Scientist: How does this starting minibinder sit on the outer membrane protein AlkL from Ectopseudomonas oleovorans?

Target: NENYPAKSAGYNQGDWVASFNFSKVYVGEELGDLNVGGGALPNADVSIGNDTTLTFDIAYFVSSNIAVDFFVGVPARAKFQGEKSISSLGRVSEVDYGPAILSLQYHYDSFERLYPYVGVGVGRVLFFDKTDGALSSFDIKDKWAPAFQVGLRYDLGNSWMLNSDVRYIPFKTDVTGTLGPVPVSTKIEVDPFILSLGASYVF

Starting design: MKLTDENKELLIIILEAMIDAMEDVIDNGGESMYEFLKKLLKAISDDDFDDDDVRELTKDVLQFMLDILKIMLKKVKEAD

Backbone model:
């Protein structure tokens, strides 16, 4: 029946949505066995300081509910701090990093003004501008990783929306270097959550 | 549906903060973005790009992002 008021504007096939967010990276660090000079050092751990950065994504709606999204951000800096058996080392190393993520998203349109979404994708996590600390000749490997996201957009009118998003990027990577003359290697499980808050515009 | 005055003010605060952050990135962080783009292009194409071309692309990408933010701010200020 045509007497019902139209729902607030939703997405249409062919829409482009640009989003800018302030994002904070939270890392669930888990260090594997630390290999020092060919022997394992038990009970070693690191913590990774978090950083806030600016992120950007652009989504293209292939239908009213399905979008393809490309996500990038200004690189953040990871600062590795020794913990447990290696807490006395202090700052172990630092590195700039950033993911580039291509995702497929499903957007729900069952709510008034609210557009929750979920997504799955693939990303490349890139590391660069490495800085030694207690660990010399610090190296950390780039990785392909799956990416998962849940998000919410709130319609403000005139094609403007507020955006909030959490992305989860599970991956492990190799870290190498030296402590004095002694070679060191380990795997680190990084598994970041990226919390994003910002604004979106529908073109 | 129209933006409320409260939502218009909120968007202006957000966009101005983002413009300030983006200008700081351009002034102080362009090298980091250049390194990121260089590695990304290598990863997706398996080709080496000329360093000067990647630096030009970086400048253009950062300026494009800032220009979009400024257009968005203008649109919010002009909304009824």
């Amino acid at each position: 029946n045509e007497n019902y008021p139209a729902k607030s504007a939703g997405y249409n096939q062919g829409d482009w949505v640009a989003s800018f967010n302030f994002s904070k990276v939270y890392v669930g660090e888990e260090l594997g066995d630390l290999n020092v000079g060919g022997g394992a050092l038990p009970n070693a751990d690191v913590s990774i300081g978090n950083d806030t950065t600016l992120t950007f994504d652009i989504a293209y709606f292939v239908s009213s509910n399905i979008a393809v999204d490309f996500f990038v951000g200004v690189p953040a800096r990871a600062k590795f701090q020794g913990e447990k058996s290696i807490s006395s080392l202090g700052r172990v190393s630092e590195v700039d990093y950033g993911p580039a993520i291509l995702s497929l998203q499903y957007h729900y349109d069952s709510f008034e003004r609210l557009y929750p979404y979920v997504g799955v994708g693939v990303g490349r996590v890139l590391f660069f501008d490495k800085t030694d600390g207690a660990l010399s000749s610090f190296d950390i490997k780039d990785k392909w990783a799956p990416a998962f996201q849940v998000g919410l957009r709130y319609d403000l009118g005139n094609s403007w929306m507020l955006n909030s998003d959490v992305r989860y990027i599970p991956f492990k990577t190799d870290v190498t270097g030296t402590l004095g003359p002694v070679p060191v290697s380990t795997k680190i499980e990084v598994d970041p959550f990226i919390l994003s808050l910002g604004a979106s515009y529908v073109f | 549906m129209k933006l409320t005055d409260e939502n218009k003010e909120l968007l202006i605060i957000i966009l101005e903060a983002m413009i300030d952050a983006m200008e700081d990135v351009i002034d102080n962080g362009g090298e980091s973005m250049y390194e990121f783009l260089k590695k990304l292009l290598k990863a997706i194409s398996d080709d080496d790009f000329d360093d000067d071309d990647v630096r030009e692309l970086t400048k253009d990408v950062l300026q494009f992002m800032l220009d979009i933010l400024k257009i968005m701010l203008k649109k919010v200020k002009e909304a009824d």

Colleague: All structures and binding outcomes here are computational predictions, not assay measurements. The binder's three helices lie against largely hydrophobic target strands. Helix 1 meets target F20, F22, L54 and W160. On helix 2, F36 nestles among target V72, P75, L126 and F128. Helix 3 covers target F20, F56 and Y201, while the N-terminal loop reaches target N158.

Scientist: What does M18N/S32M/I68L/L69Y do?

Colleague: Computed binding drops sharply, and the candidate has no reliable placement. Originally, binder M18, I68 and L69 all touch target F20, and S32 hydrogen-bonds to target D96. Polar groups may suit the F20 patch poorly, but no change is isolated.

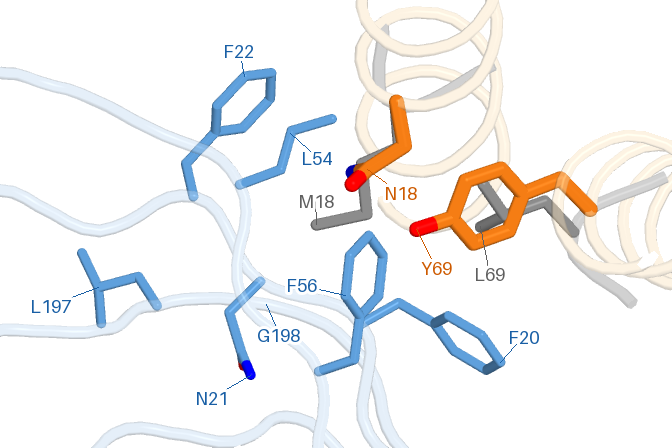
M18N/L69Y near target F20, F22 and L54, with old side chains gray, new ones orange and target residues blue. Each close-up shows one of several predicted models, with close polar atoms joined by dashes; the text counts only contacts that most of the models share.

Scientist: And L40M/L69V/K75I?

Colleague: It ranks lower than the start. Binder L40 normally meets target A100 and L126, L69 meets target F20, and K75 lies against target Y201. The new pose is too uncertain to explain the loss.

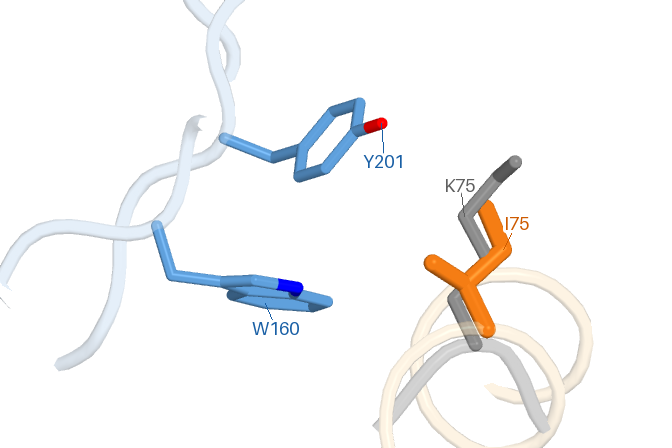
K75I beside target W160 and Y201.

Scientist: What about L3I/M18A/E35K/D46G?

Colleague: The modelled interface deteriorates. Binder K35 turns a like-charge encounter with target D129 into a salt bridge, but I3 loses target W160, and binder A18 loses target F20. Lost packing may outweigh the charge pairing.

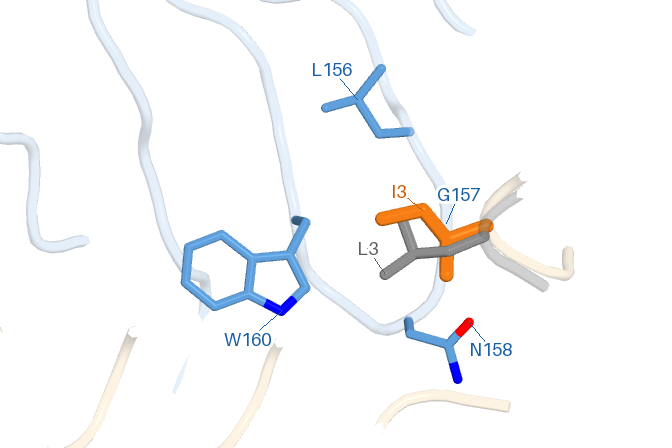
L3I near target L156, N158 and W160.

Scientist: How does N7W/M33V/A43W fare?

Colleague: It is expected to reduce affinity. Binder W7 adds target Y154 and L162, and W43 adds target W144, yet M1 loses its backbone hydrogen bond to target N158, and L10 leaves target L162. The bulky rings may displace existing contacts.

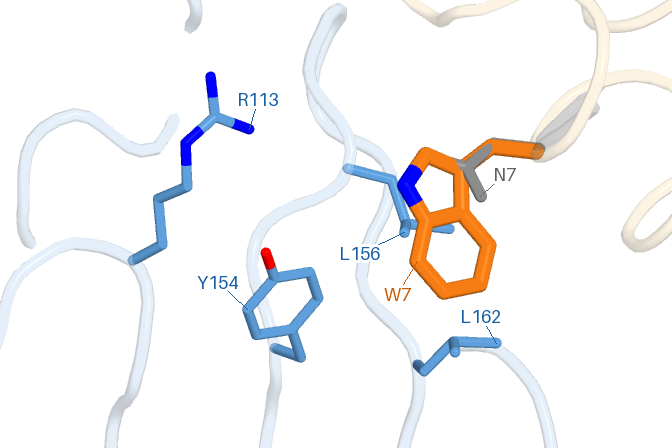
N7W among target Y154, L156 and L162.

Scientist: What happens with I71F/D80N?

Colleague: Computed binding goes up, making this the working design. On helix 3, I71 has no lasting partner, whereas F71 reaches target Y201 and F203. Binder residue 80 only grazes target N158 either way, so aromatic packing is the likelier cause.

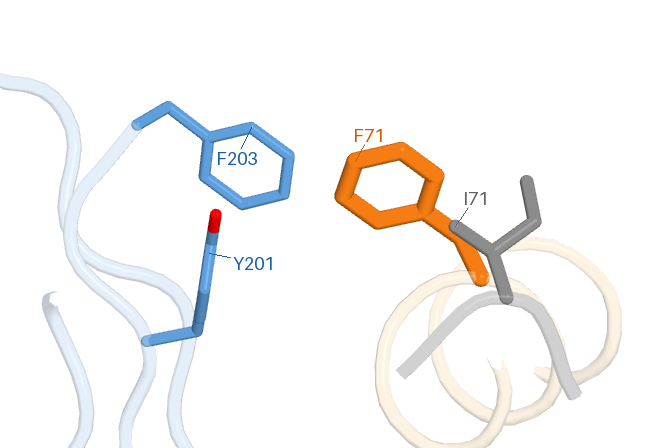
I71F beside target Y201 and F203.

Scientist: And L3Y/A43Q/V76M/N80Q?

Colleague: That ranks below the working design. Binder Q43 gains hydrogen bonds to target R124 and D142, but Y3 keeps only target L156, and L11 also loses target W160. Poorer coverage of that tryptophan may be the cost.

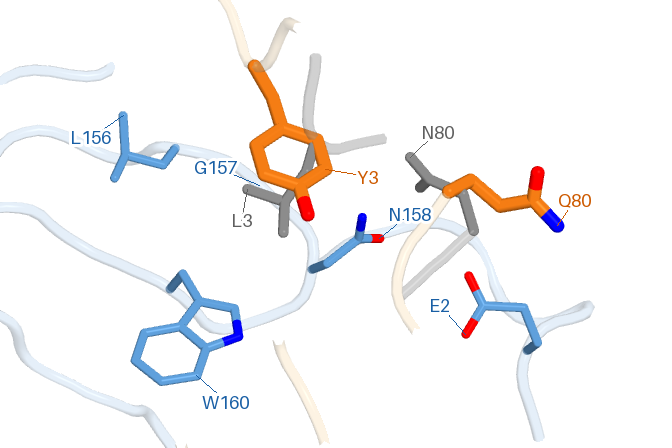
L3Y/N80Q near target E2, L156, N158 and W160.

Scientist: What comes of I14D/F36D/L40W?

Colleague: The modelled interface deteriorates badly, leaving no trustworthy pose. Binder F36 and L40 ordinarily cover the patch around target A100 and L126, and I14 skims target L162. Carboxylates would be costly to bury there, and tryptophan might crowd its neighbours.

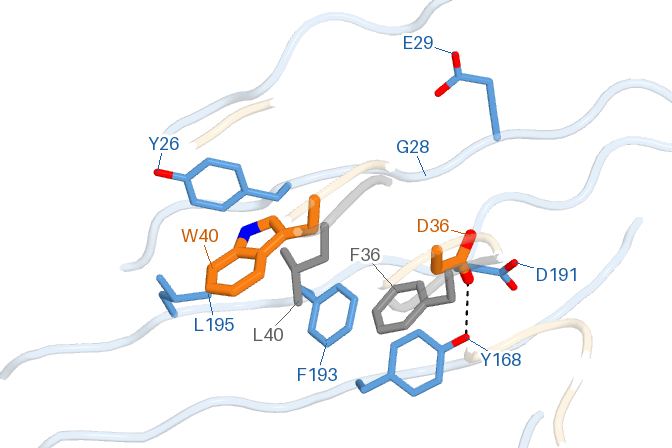
F36D/L40W, with the old binder overlaid on the new pose, near target Y26, Y168 and F193.

Scientist: How about M1S/I68L?

Colleague: It is expected to enhance affinity and is carried forward. Binder S1 trades methionine's packing for a hydrogen bond to target R113, keeping the backbone bond to target N158. Binder L68 adds target F203 to F20 and F56, although F71 loses target Y201. Either change could be responsible.

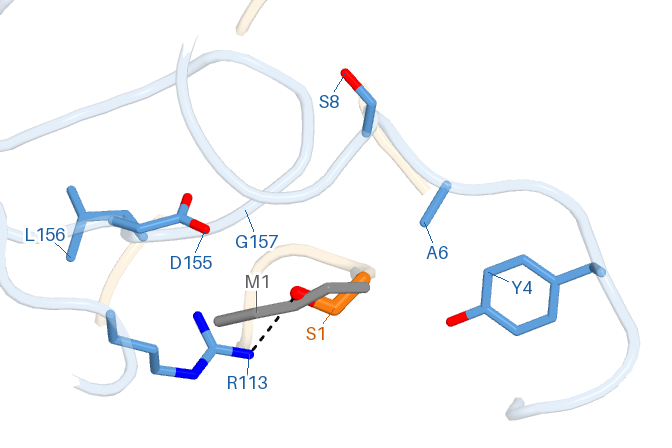
M1S near target R113, D155 and L156.

Scientist: And M22L/I44V?

Colleague: The ranking is essentially unchanged, so the working design stays. Leucine meets target L54 just as methionine does, and binder position 44 makes no steady contact in either form.

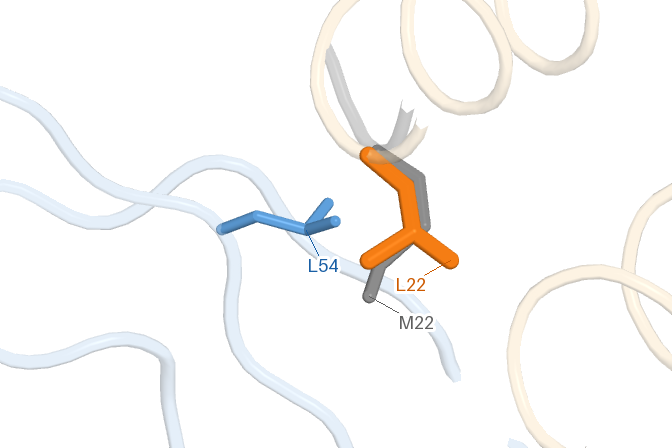
M22L beside target L54.

Scientist: What does A21R/M33F/D47E/F49Y do?

Colleague: Computed binding rises sharply, and all four changes are kept. On helix 1, A21 merely brushes target F22, while R21 lies against target L54, plausibly using its long hydrocarbon stem. Binder K75 regains target Y201. However, binder F33 only skims the surface, and loop residues E47 and Y49 have no steady partners, so the contacts hardly explain the size of the gain.

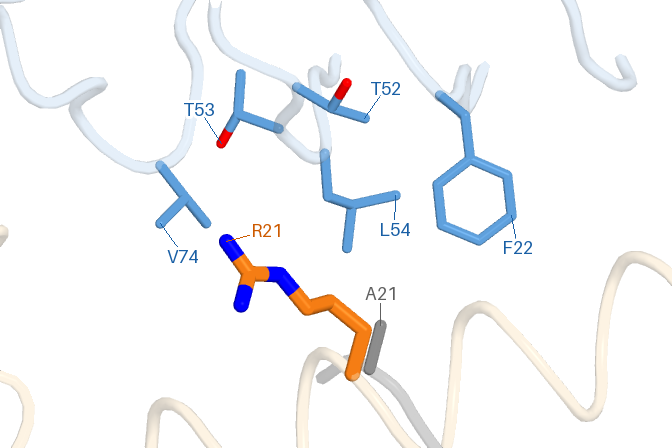
A21R near target F22, T52 and L54.

Scientist: What about L69W/F71V?

Colleague: It ranks far lower. Binder W69 adds target F56 to F20, but the short V71 loses target F203, and S32 loses its hydrogen bond to target D96. This fits a useful ring at 71, though bulk at 69 may also hurt.

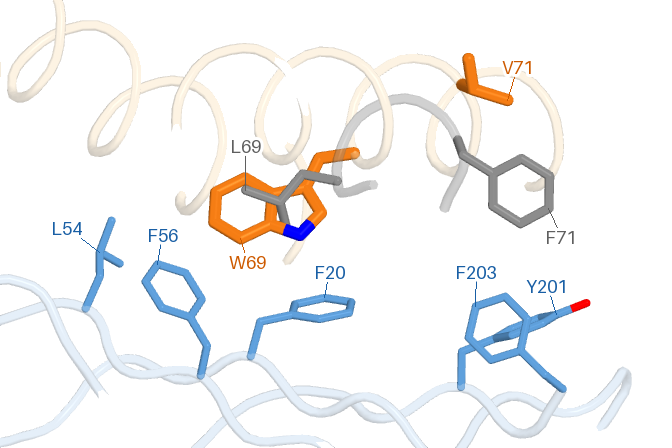
L69W/F71V near target F20, F56 and F203.

Scientist: And M65E/L68F?

Colleague: Computed binding falls steeply. Binder E65 loses target F20 and puts a charge against target F56, probably a poor match. Binder F68 trades target F56 for target A18, while F71 loses target F203.

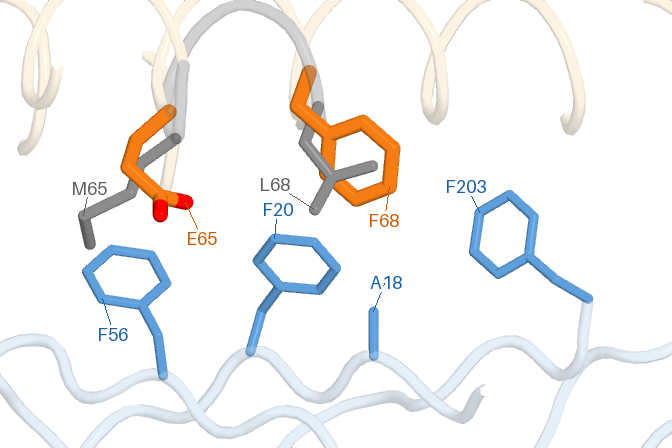
M65E/L68F among target A18, F20, F56 and F203.

Scientist: How does I14M/M18A/M65F fare?

Colleague: The modelled interface improves, and this becomes the working design. Binder M14 reaches target F20 and G198, where isoleucine made only glancing contacts nearby. The binder's smaller A18 retains target F20 and L54, and F65 keeps target F56 while swapping F20 for V72. Since M18A also appears in a lower-ranked candidate, its effect may depend on its neighbours.

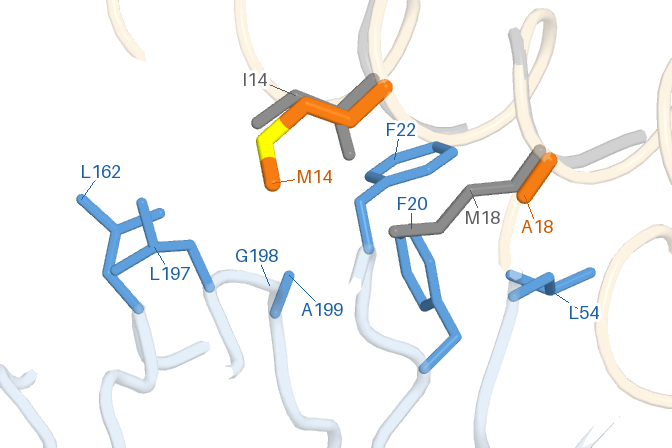
I14M/M18A near target F20, L54 and G198.

Scientist: What happens with S1D/L3I/N7A/D27K?

Colleague: Computed binding holds about level, and nothing is adopted. Binder D1 forms a salt bridge with target R113 but sits near target D155, so attraction and repulsion may cancel. Binder I3 and A7 both keep target L156.

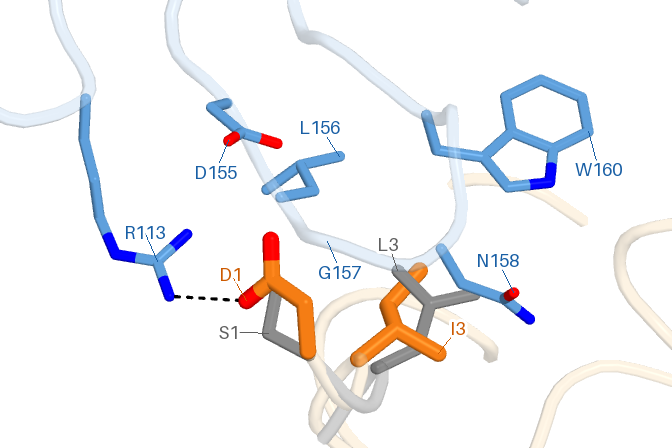
S1D/L3I near target R113, D155 and W160.

Scientist: And S1T/S32I/F65W?

Colleague: It is expected to reduce affinity. Binder T1 preserves the backbone bond to target N158, and W65 exchanges target V72 for I58. Binder I32 gains packing but cannot replace serine's hydrogen bond to target D96, which may contribute to the decline.

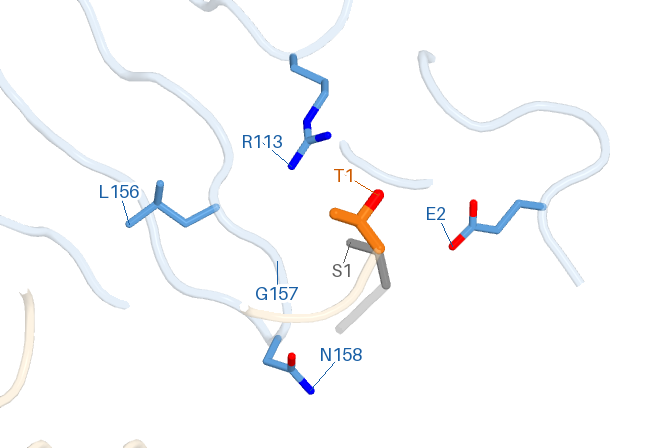
S1T near target E2, G157 and N158.

Scientist: What about L3I/N7A alone?

Colleague: It ranks about the same, and the working design stands. Binder I3 still meets target L156 and W160, and A7 still meets target L156, suggesting that asparagine's amide is dispensable there.

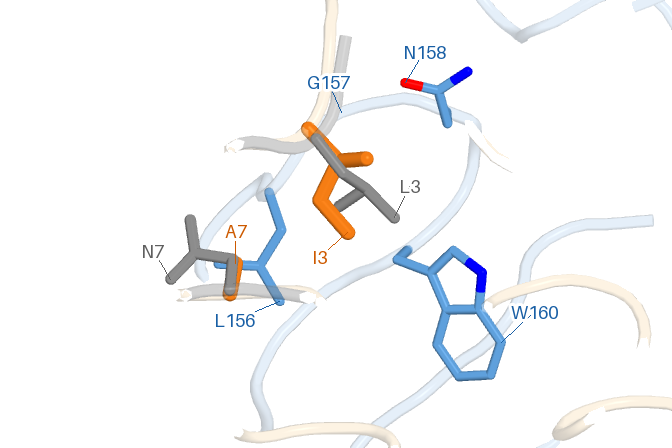
L3I/N7A beside target L156, N158 and W160.

Scientist: What comes of L3M/A18N/F33Y/V76F?

Colleague: Computed binding goes far down, with no dependable pose. In the working design, L3 and V76 touch target W160, F33 meets target P75, and binder A18 faces target F20 and L54. Asparagine at 18 again accompanies a large loss, perhaps because its amide lacks partners there.

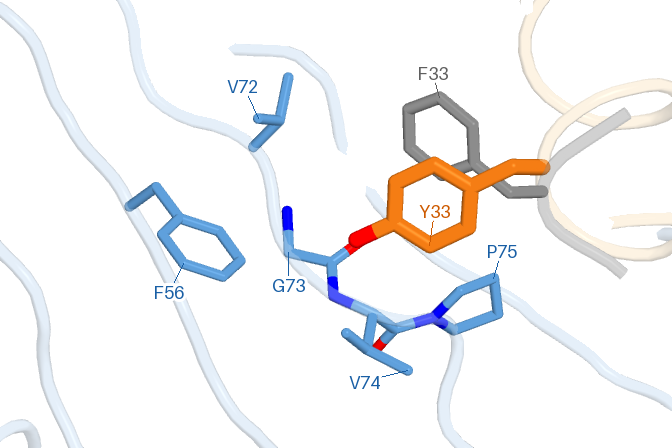
F33Y near target V72, G73 and P75.

Scientist: And A43W/L69Y/V76M?

Colleague: That candidate ranks much lower, and its placement is unresolved. Beforehand, binder A43 meets target R124, L69 meets target F20 and F56, and V76 meets target W160. All three grow, so crowding is plausible but unproven.

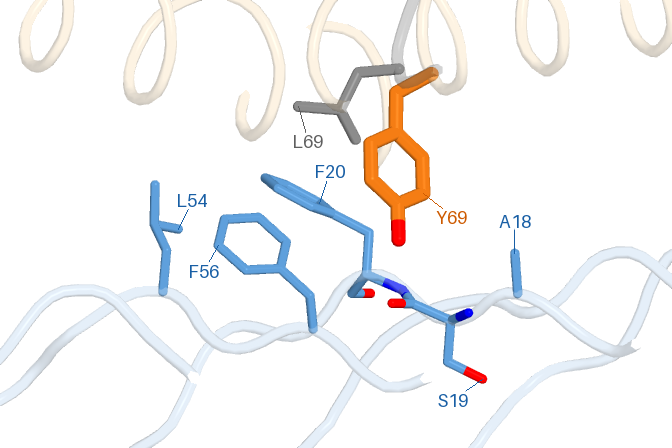
L69Y near target F20, L54 and F56.

Scientist: Which design comes out best overall?

Colleague: The one combining M1S/I14M/M18A/A21R/M33F/D47E/F49Y/M65F/I68L/I71F/D80N. It ranks far above the start, and its interface is confidently predicted.

Final design: SKLTDENKELLIIMLEAAIDRMEDVIDNGGESFYEFLKKLLKAISDEDYDDDDVRELTKDVLQFFLDLLKFMLKKVKEAN

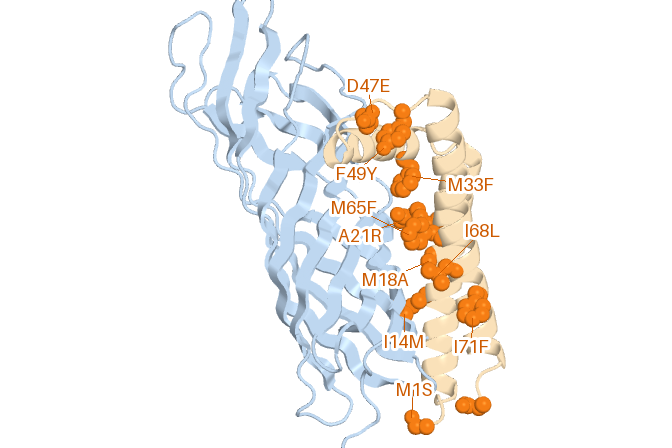
The final complex, with the target pale blue, the binder pale orange and side chains that differ from the start as orange spheres.

Scientist: So what does this target want from a binder?

Colleague: The predictions favor broad hydrophobic coverage, though changes made in groups leave individual credit uncertain. On helix 1, that means methionine at 14 with alanine at 18 over target F20, and a long side chain at 21 against target L54. On helix 2, aromatic F36 and aliphatic L40 cover the patch around target L126. On helix 3, phenylalanines at 65 and 71 and leucines at 68 and 69 span target F20, F56 and F203. Leucine or isoleucine at binder position 3 covers target L156 and W160.

The favored designs also keep polar links at the edges: binder S32 to target D96, K39 to target D142, and the first residue's backbone to target N158. The predictions argue against acidic residues at binder positions 14, 36 and 65, asparagine at 18, tryptophan at 43, large aromatics at 69 and a short side chain at 71.